The target was a DUF3145 domain-containing protein: MHSAPRALCPHVEWAVAGVLGTRVNLDWIRQPAEPGTWRSEFSWQGQAGTASKLASALRGWQMLRFEVTAEPSATAEGERYSATPDLGIFHAVTGIHGDILIPEDRLRAALARAQREGADLQAEVARLLGKPWDDELEPFRYAGEGAPVRWLHQVV

The starting design was a 93-residue minibinder: GKKPKLRYLRIPSKKGKSPLLLILAEEPMTEKEFIKEAEKIIEKAEKEGMRIVSLNPEDMTEEQKKLFKKFEELAKKYGVYILFSQLKPKDEQ

Predicted starting complex, target first:
Amino acid sequence: MHSAPRALCPHVEWAVAGVLGTRVNLDWIRQPAEPGTWRSEFSWQGQAGTASKLASALRGWQMLRFEVTAEPSATAEGERYSATPDLGIFHAVTGIHGDILIPEDRLRAALARAQREGADLQAEVARLLGKPWDDELEPFRYAGEGAPVRWLHQVV
Amino acid sequence: GKKPKLRYLRIPSKKGKSPLLLILAEEPMTEKEFIKEAEKIIEKAEKEGMRIVSLNPEDMTEEQKKLFKKFEELAKKYGVYILFSQLKPKDEQ
């Protein structure tokens, strides 16, 4: 969870607990990128499809900024869900290094929209790759994961 | 006086002083409006020495669980927001 209003923090915990079937207590810290909101990270071990259920449980609140990822396994591809208030939810299948894998049918649909509806193909591909979500979430990723990277070029 | 747009209920849990908190919109409103008003209720509780935590089903009776499900169903039926949580003293873990 990159950003949650204070009022929703207990609901996020309750929703996660409901999906996982166990009690969870998340460690909430202030999110510097958006004063008045909180950030938390959580890792789980579970069945395939848990990421989809978590994303579905959280998406009902548009003010939440979150990412849910599932690592690939021998039996299932990786997944990524990203959500922001302005863009809603993004979903993609991912490879072992987090690369976005675009199914052939989604590429064909994007091409058809560009041809039929005059949509910008470059923008369609960027959306399939999750670039708009990445751009919105980037400030929240660094601020919520601790201090910014130290100035390595400023030695003592 | 002013009629609040949100209704909140502090309901005794079966484990003593950790009361359950239900926040319910009395009428349809936007998510942003609901959260803004809910934050005021939480701030008031925090000034009283409480903190808001996730609902623990083990602190609920079976009748309270059924009641909360009915509130959730009614909120969905009338298109209003609802939140469930608990209040704990700030110095309690």

The site comprised target residues R6, A7, L8, P10, H11, E13, W14 and G60 in helices, and P5, R23, W61, Q62 and M63 in loops. The binder presented its first helix, two strands and nearby loops to this surface. All structures and changes in binding were predicted computationally, and none was confirmed by measurement.

The first variant combined A38E, E39V and S54E. Binder A38 had grazed target A7, E39 had hydrogen-bonded to the backbone of target R6 and A7, and S54 had rested on target P10 while hydrogen-bonding to E13 and R23. In the prediction, these mutations seemed highly unfavorable to binding. No reliable complex emerged. Valine cannot make the side-chain hydrogen bonds of E39, and glutamate at 54 may have been repelled by target E13.

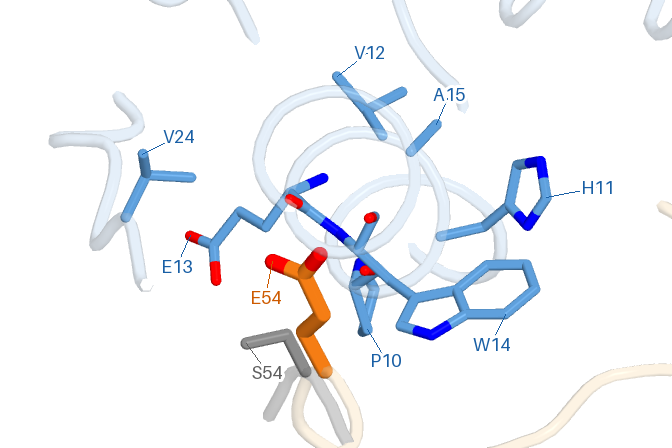
S54E laid onto the earlier pose near target P10, E13 and W14, with the old side chain gray, the new one orange and target residues blue. Dashes in these pictures mark polar contacts in a single prediction; the text follows the consensus of the predictions, so the two can differ.

The starting design next received E31N and E72D. Binder E31 had lain against target W61, Q62 and M63, hydrogen-bonding to the backbone of the latter two, while E72 had only brushed target W14. When the pair was introduced, the predicted complex was weaker. Its arrangement was uncertain, but asparagine may be too short to reach that backbone.

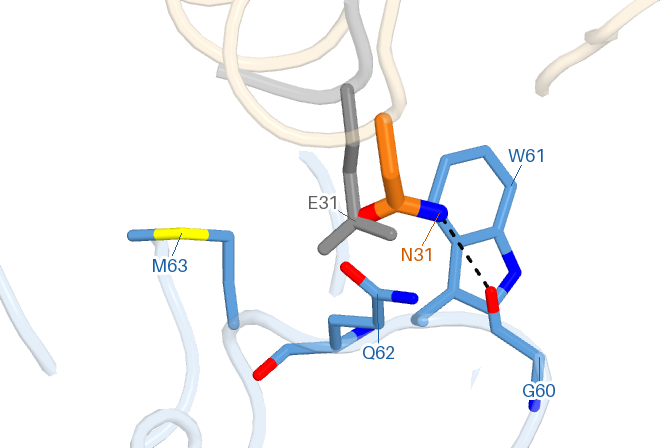
E31N beside target G60, W61, Q62 and M63.

I42V, Y81F and S85Y were then made together. Binder I42 had touched target A7, Y81 had leaned on target W61, and S85 had scarcely reached target P10. As a result of these mutations, predicted affinity was gained. Y85 covered target A7 and P10 and hydrogen-bonded to the A7 backbone, F81 stayed on W61, and V42 made no lasting contact. Binder L55 and F68 also settled against target W14. The tyrosine plausibly filled space that serine had left empty, although its effect was not isolated. All three mutations were carried forward.

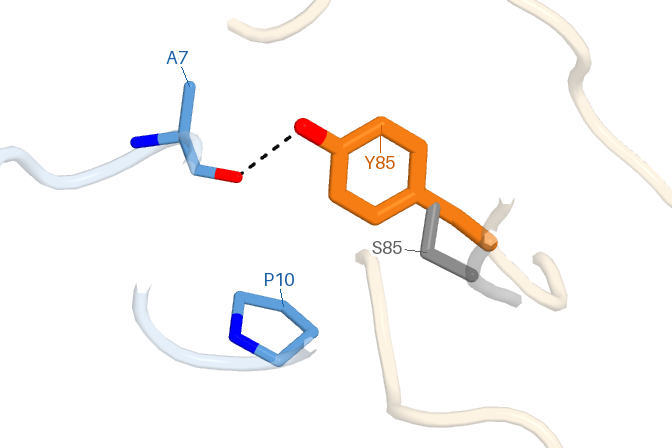
S85Y beside target A7 and P10.

F34V and L55F altered the binder residues lying on target W61 and W14, respectively. This variant was predicted to bind worse than the best design so far. F55 stayed on target W14 and binder F84 gained contact with target H11 and W14, but V34 and binder I35 no longer held target W61. Uncovering that large ring probably outweighed the gains.

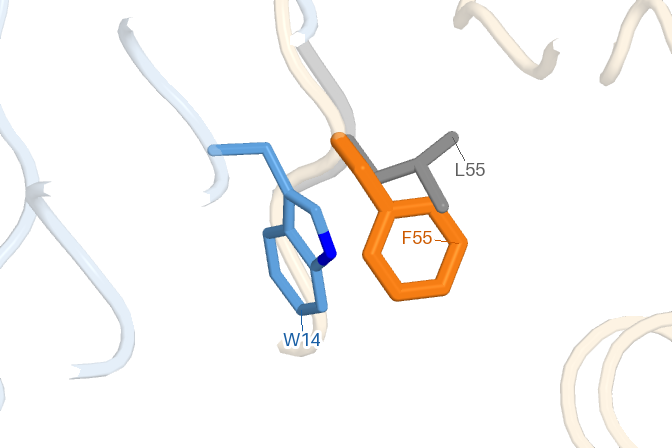
L55F beside target W14.

Another variant carried P57E, E72M and L83V. Only L83 had touched the target consistently, at L8 and W61. Following these mutations, the binder was expected to bind about as tightly as before, and they were not kept. V83 exchanged target L8 for H11, and binder F84 lay against target H11 and W14, with a backbone hydrogen bond to H11. The added contacts brought no net benefit.

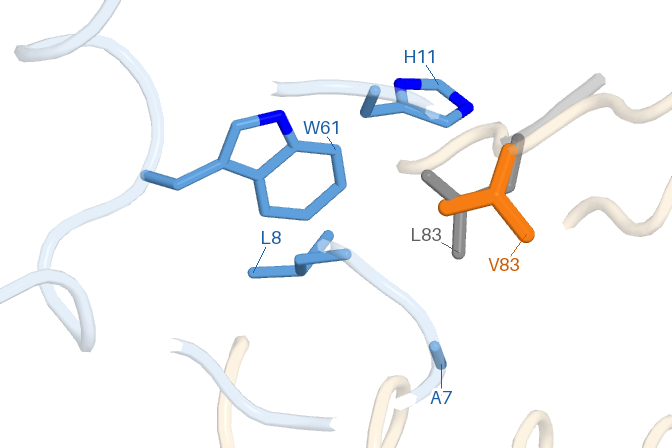
L83V among target A7, L8, H11 and W61.

L83V was also examined with L24M and I82L. Binder L24 had made no regular target contact, I82 had skimmed target W61, and L83 had touched target L8 and W61. Predicted binding was enhanced, and this became the best design so far. V83 and F84 behaved as in the preceding variant, while L82 and M24 contributed little or no direct contact. The contacts therefore did not explain the different outcomes. L24M or I82L may have helped the fold, or the earlier partners may have masked a benefit of L83V.

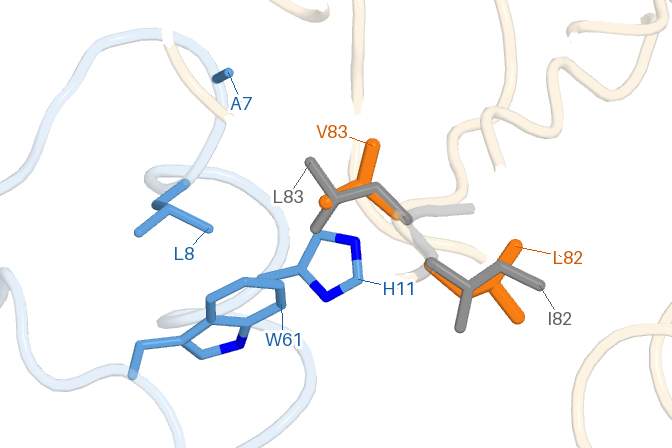
L83V and I82L near target A7, L8, H11 and W61.

E31N was then paired with Y85I, replacing the side chains that hydrogen-bonded to the target backbone at Q62 and M63 and at A7. The pair appeared strongly unfavorable to predicted binding. No dependable pose was found. Isoleucine lacks both the ring and the hydroxyl of tyrosine, so two anchors may have been lost at once.

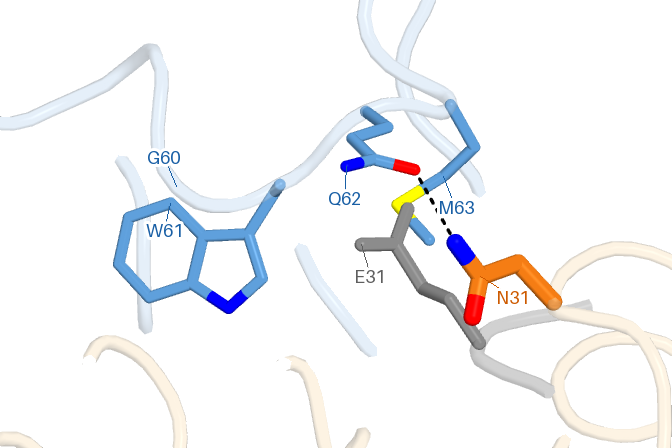
E31N near target W61, Q62 and M63.

F34Y and L82D came next. Binder F34 had rested on target W61, and L82 had lightly touched target H11 and W61. With both introduced, the modelled complex was much weaker. Y34 remained on target W61, but binder V83 lost its contact with target H11 and F84 lost its hydrogen bond to it. Aspartate, charged and poorly suited to strands, may have disturbed this segment.

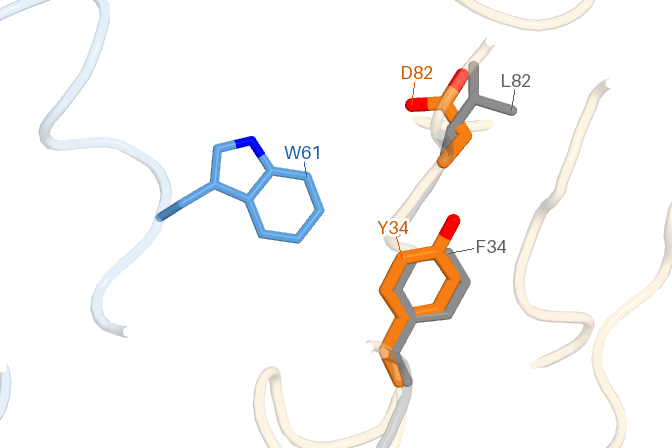
F34Y and L82D beside target W61.

E31L, V53A and V83T were tested as a set. Binder E31 had gripped the target loop from W61 to M63, V53 had grazed target P10, and V83 had contacted target H11 and W61. As a result, much of the predicted affinity was lost. L31 still touched the loop but could not hydrogen-bond to it. T83 formed a hydrogen bond with target H11, yet it parted from W61, as did binder I35 and F81. The new polar contact apparently could not repay these losses.

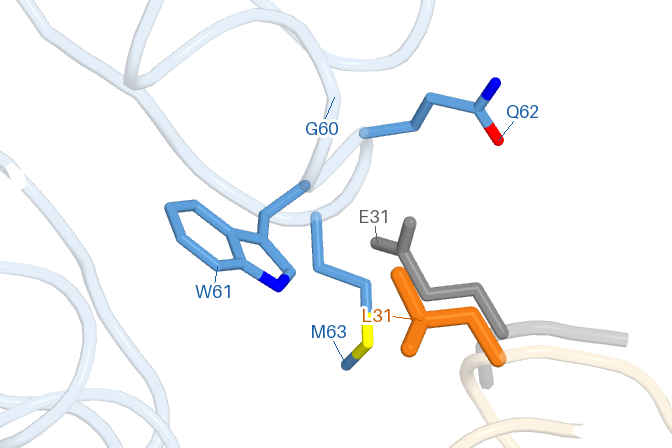
E31L beside target W61, Q62 and M63.

S13G, Y78L and Q86P changed binder residues that had no persistent contact with the target. The variant was predicted to bind far worse. The new residues made no such contact either, and binder S54 merely traded target P10 for a hydrogen bond to E13. The cause may have been internal, since proline removes a backbone hydrogen-bond donor and could distort the strand next to binder Y85.

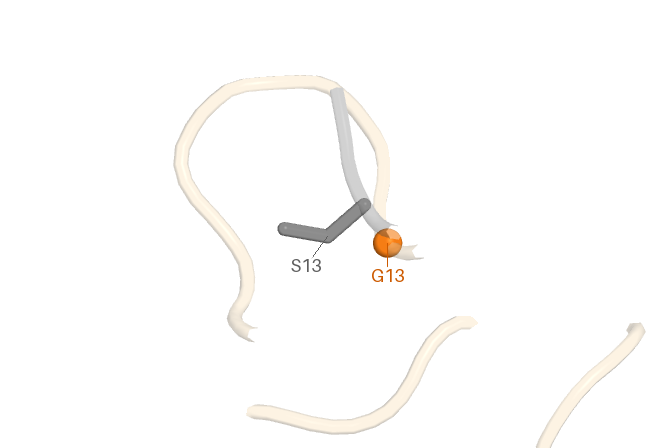
S13G, with no target residue close enough to be drawn.

E31K, I35L and L82V followed. Binder E31 had bonded to the target loop, I35 had nestled among target P5, L8, W61 and M63, and L82 had brushed target H11 and W61. After these mutations, the binder was expected to bind far less tightly. It could not be placed with confidence. Lysine cannot accept hydrogen bonds as glutamate does, and leucine may have fitted the isoleucine pocket poorly.

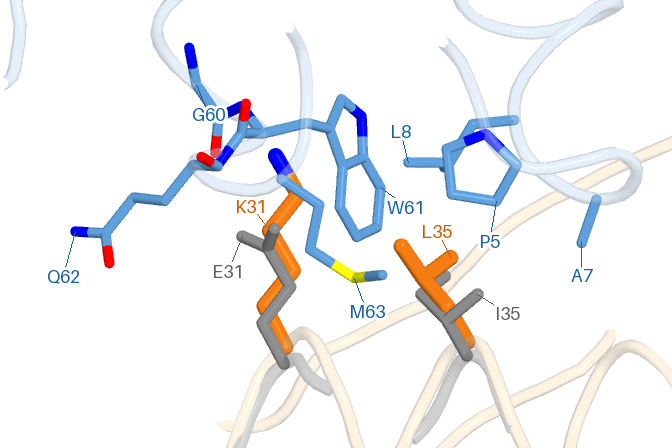
E31K and I35L laid onto the earlier pose near target P5, L8, W61, Q62 and M63.

I52L, F68S and L82Y were examined together. Binder I52 had contacted target R6 and P10, F68 had by then only skimmed target W14, and L82 had grazed target H11 and W61. Predicted binding was greatly diminished. L52 hardly reached target P10, S68 made no stable contact, and binder F84 lost its hold on target H11 and W14. Packing at the interface, and perhaps within the binder, had apparently loosened.

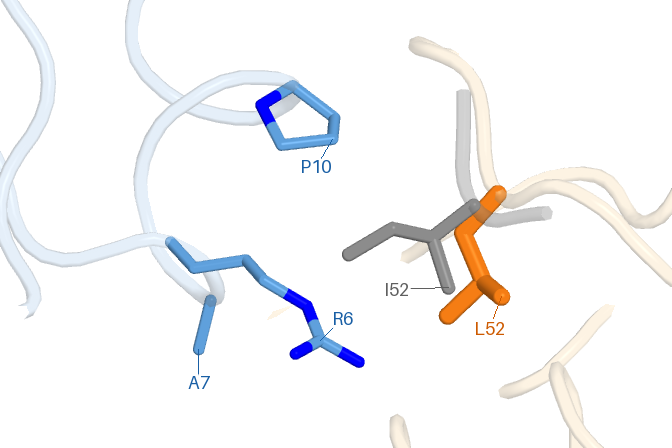
I52L near target R6, A7 and P10.

I35K and V53F replaced the isoleucine among target P5, L8, W61 and M63 and the valine at the edge of target P10. In the model, they seemed very unfavorable to binding. No trustworthy complex formed. Burying a charge in a nonpolar pocket is costly, and the bulky phenylalanine may have added strain.

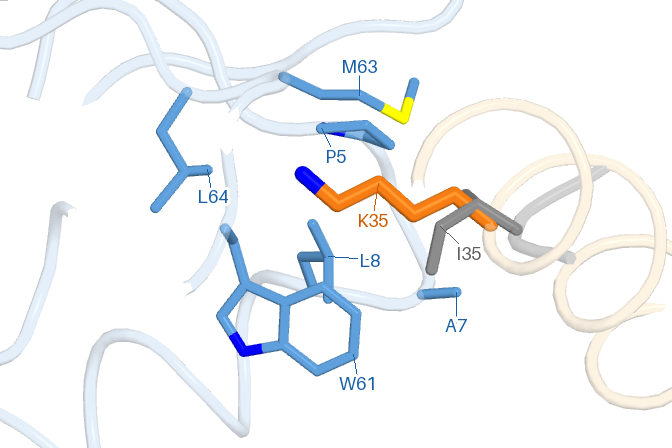
I35K laid onto the earlier pose among target P5, L8, W61 and M63.

K32V, E39W and F84S were then combined. Binder K32 had brushed target M63, E39 had bonded to the backbone of target R6 and A7, and F84 had lain on target H11 and W14. When they were introduced, the computed complex was far weaker. V32 rested on target M63, and W39 covered R6 and A7 without hydrogen-bonding to them. S84 kept the backbone hydrogen bond to target H11 but lost the ring packing. Added nonpolar contact apparently could not replace either interaction.

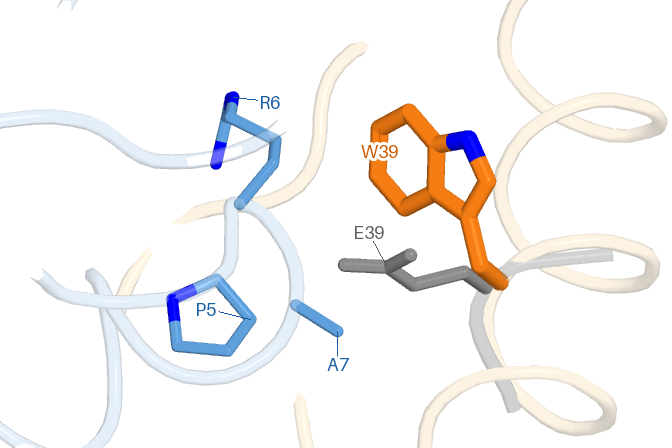
E39W beside target P5, R6 and A7.

S13G was also tried with F71Y, at binder positions that had no steady contact with the target. As a result, predicted affinity rose, and both mutations were retained. Neither new residue engaged the target, so the contacts left the gain unexplained. The outcome did suggest that Y78L or Q86P, rather than S13G, had caused the earlier loss.

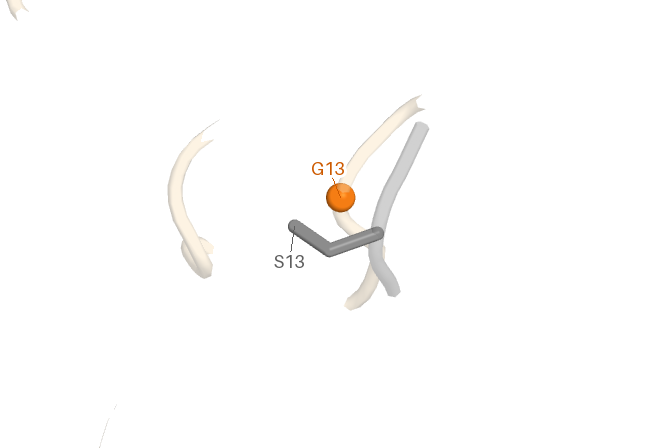
S13G, shown without target residues because none lies near enough.

E31L, N56D and V83S were applied to this design. Binder E31 had held the target loop, N56 had touched target R23, and V83 had contacted target H11 and W61. The variant was predicted to bind much worse. D56 formed a salt bridge with target R23, but the hydrogen bonds of E31 vanished, and binder positions 34, 35, 81 and 83 all lost target W61. As with V83T, a polar residue at 83 accompanied the loss of this cluster, although both variants also carried E31L.

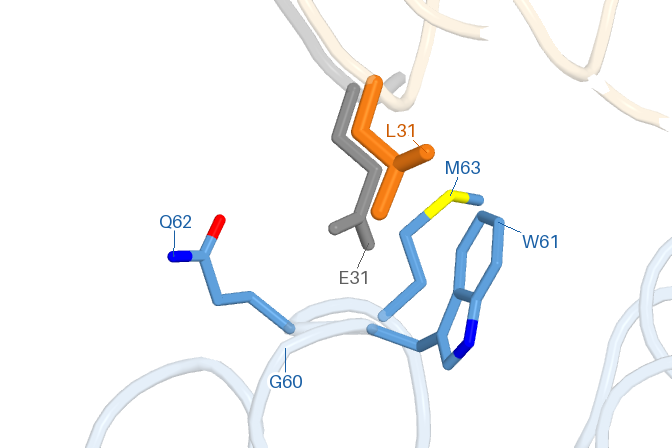
E31L near target G60, W61, Q62 and M63.

The best design overall carried S13G, L24M, I42V, F71Y, Y81F, I82L, L83V and S85Y. It had a confidently modelled interface and was predicted to bind far better than the starting design.

Its sequence was: GKKPKLRYLRIPGKKGKSPLLLIMAEEPMTEKEFIKEAEKIVEKAEKEGMRIVSLNPEDMTEEQKKLFKKYEELAKKYGVFLVFYQLKPKDEQ

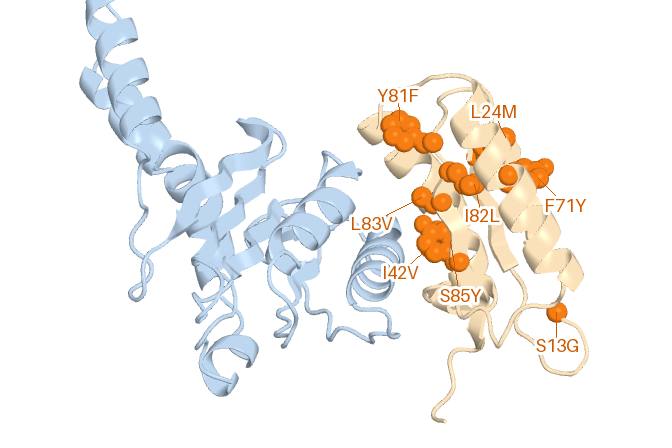
The final complex, with the target pale blue, the binder pale orange and side chains that differ from the start as orange spheres.

The predictions favored a binder that enclosed target W61 with nonpolar side chains: phenylalanine at 34 and 81, isoleucine at 35, and valine or leucine at 83. They favored glutamates at 31 and 39 to hydrogen-bond with the target backbone, tyrosine at 85 over target A7 and P10, and phenylalanine at 84 against target H11 and W14. Binder I52, L55 and F68 extended the packing, and E46 paired with target R6.

Because mutations were always made in groups, these preferences remained inferences. The predictions argued against replacing either backbone-binding glutamate, placing polar or charged residues at 35 or 83, shrinking the aromatic residues at the interface, and putting aspartate or proline into the strand spanning 82 to 86.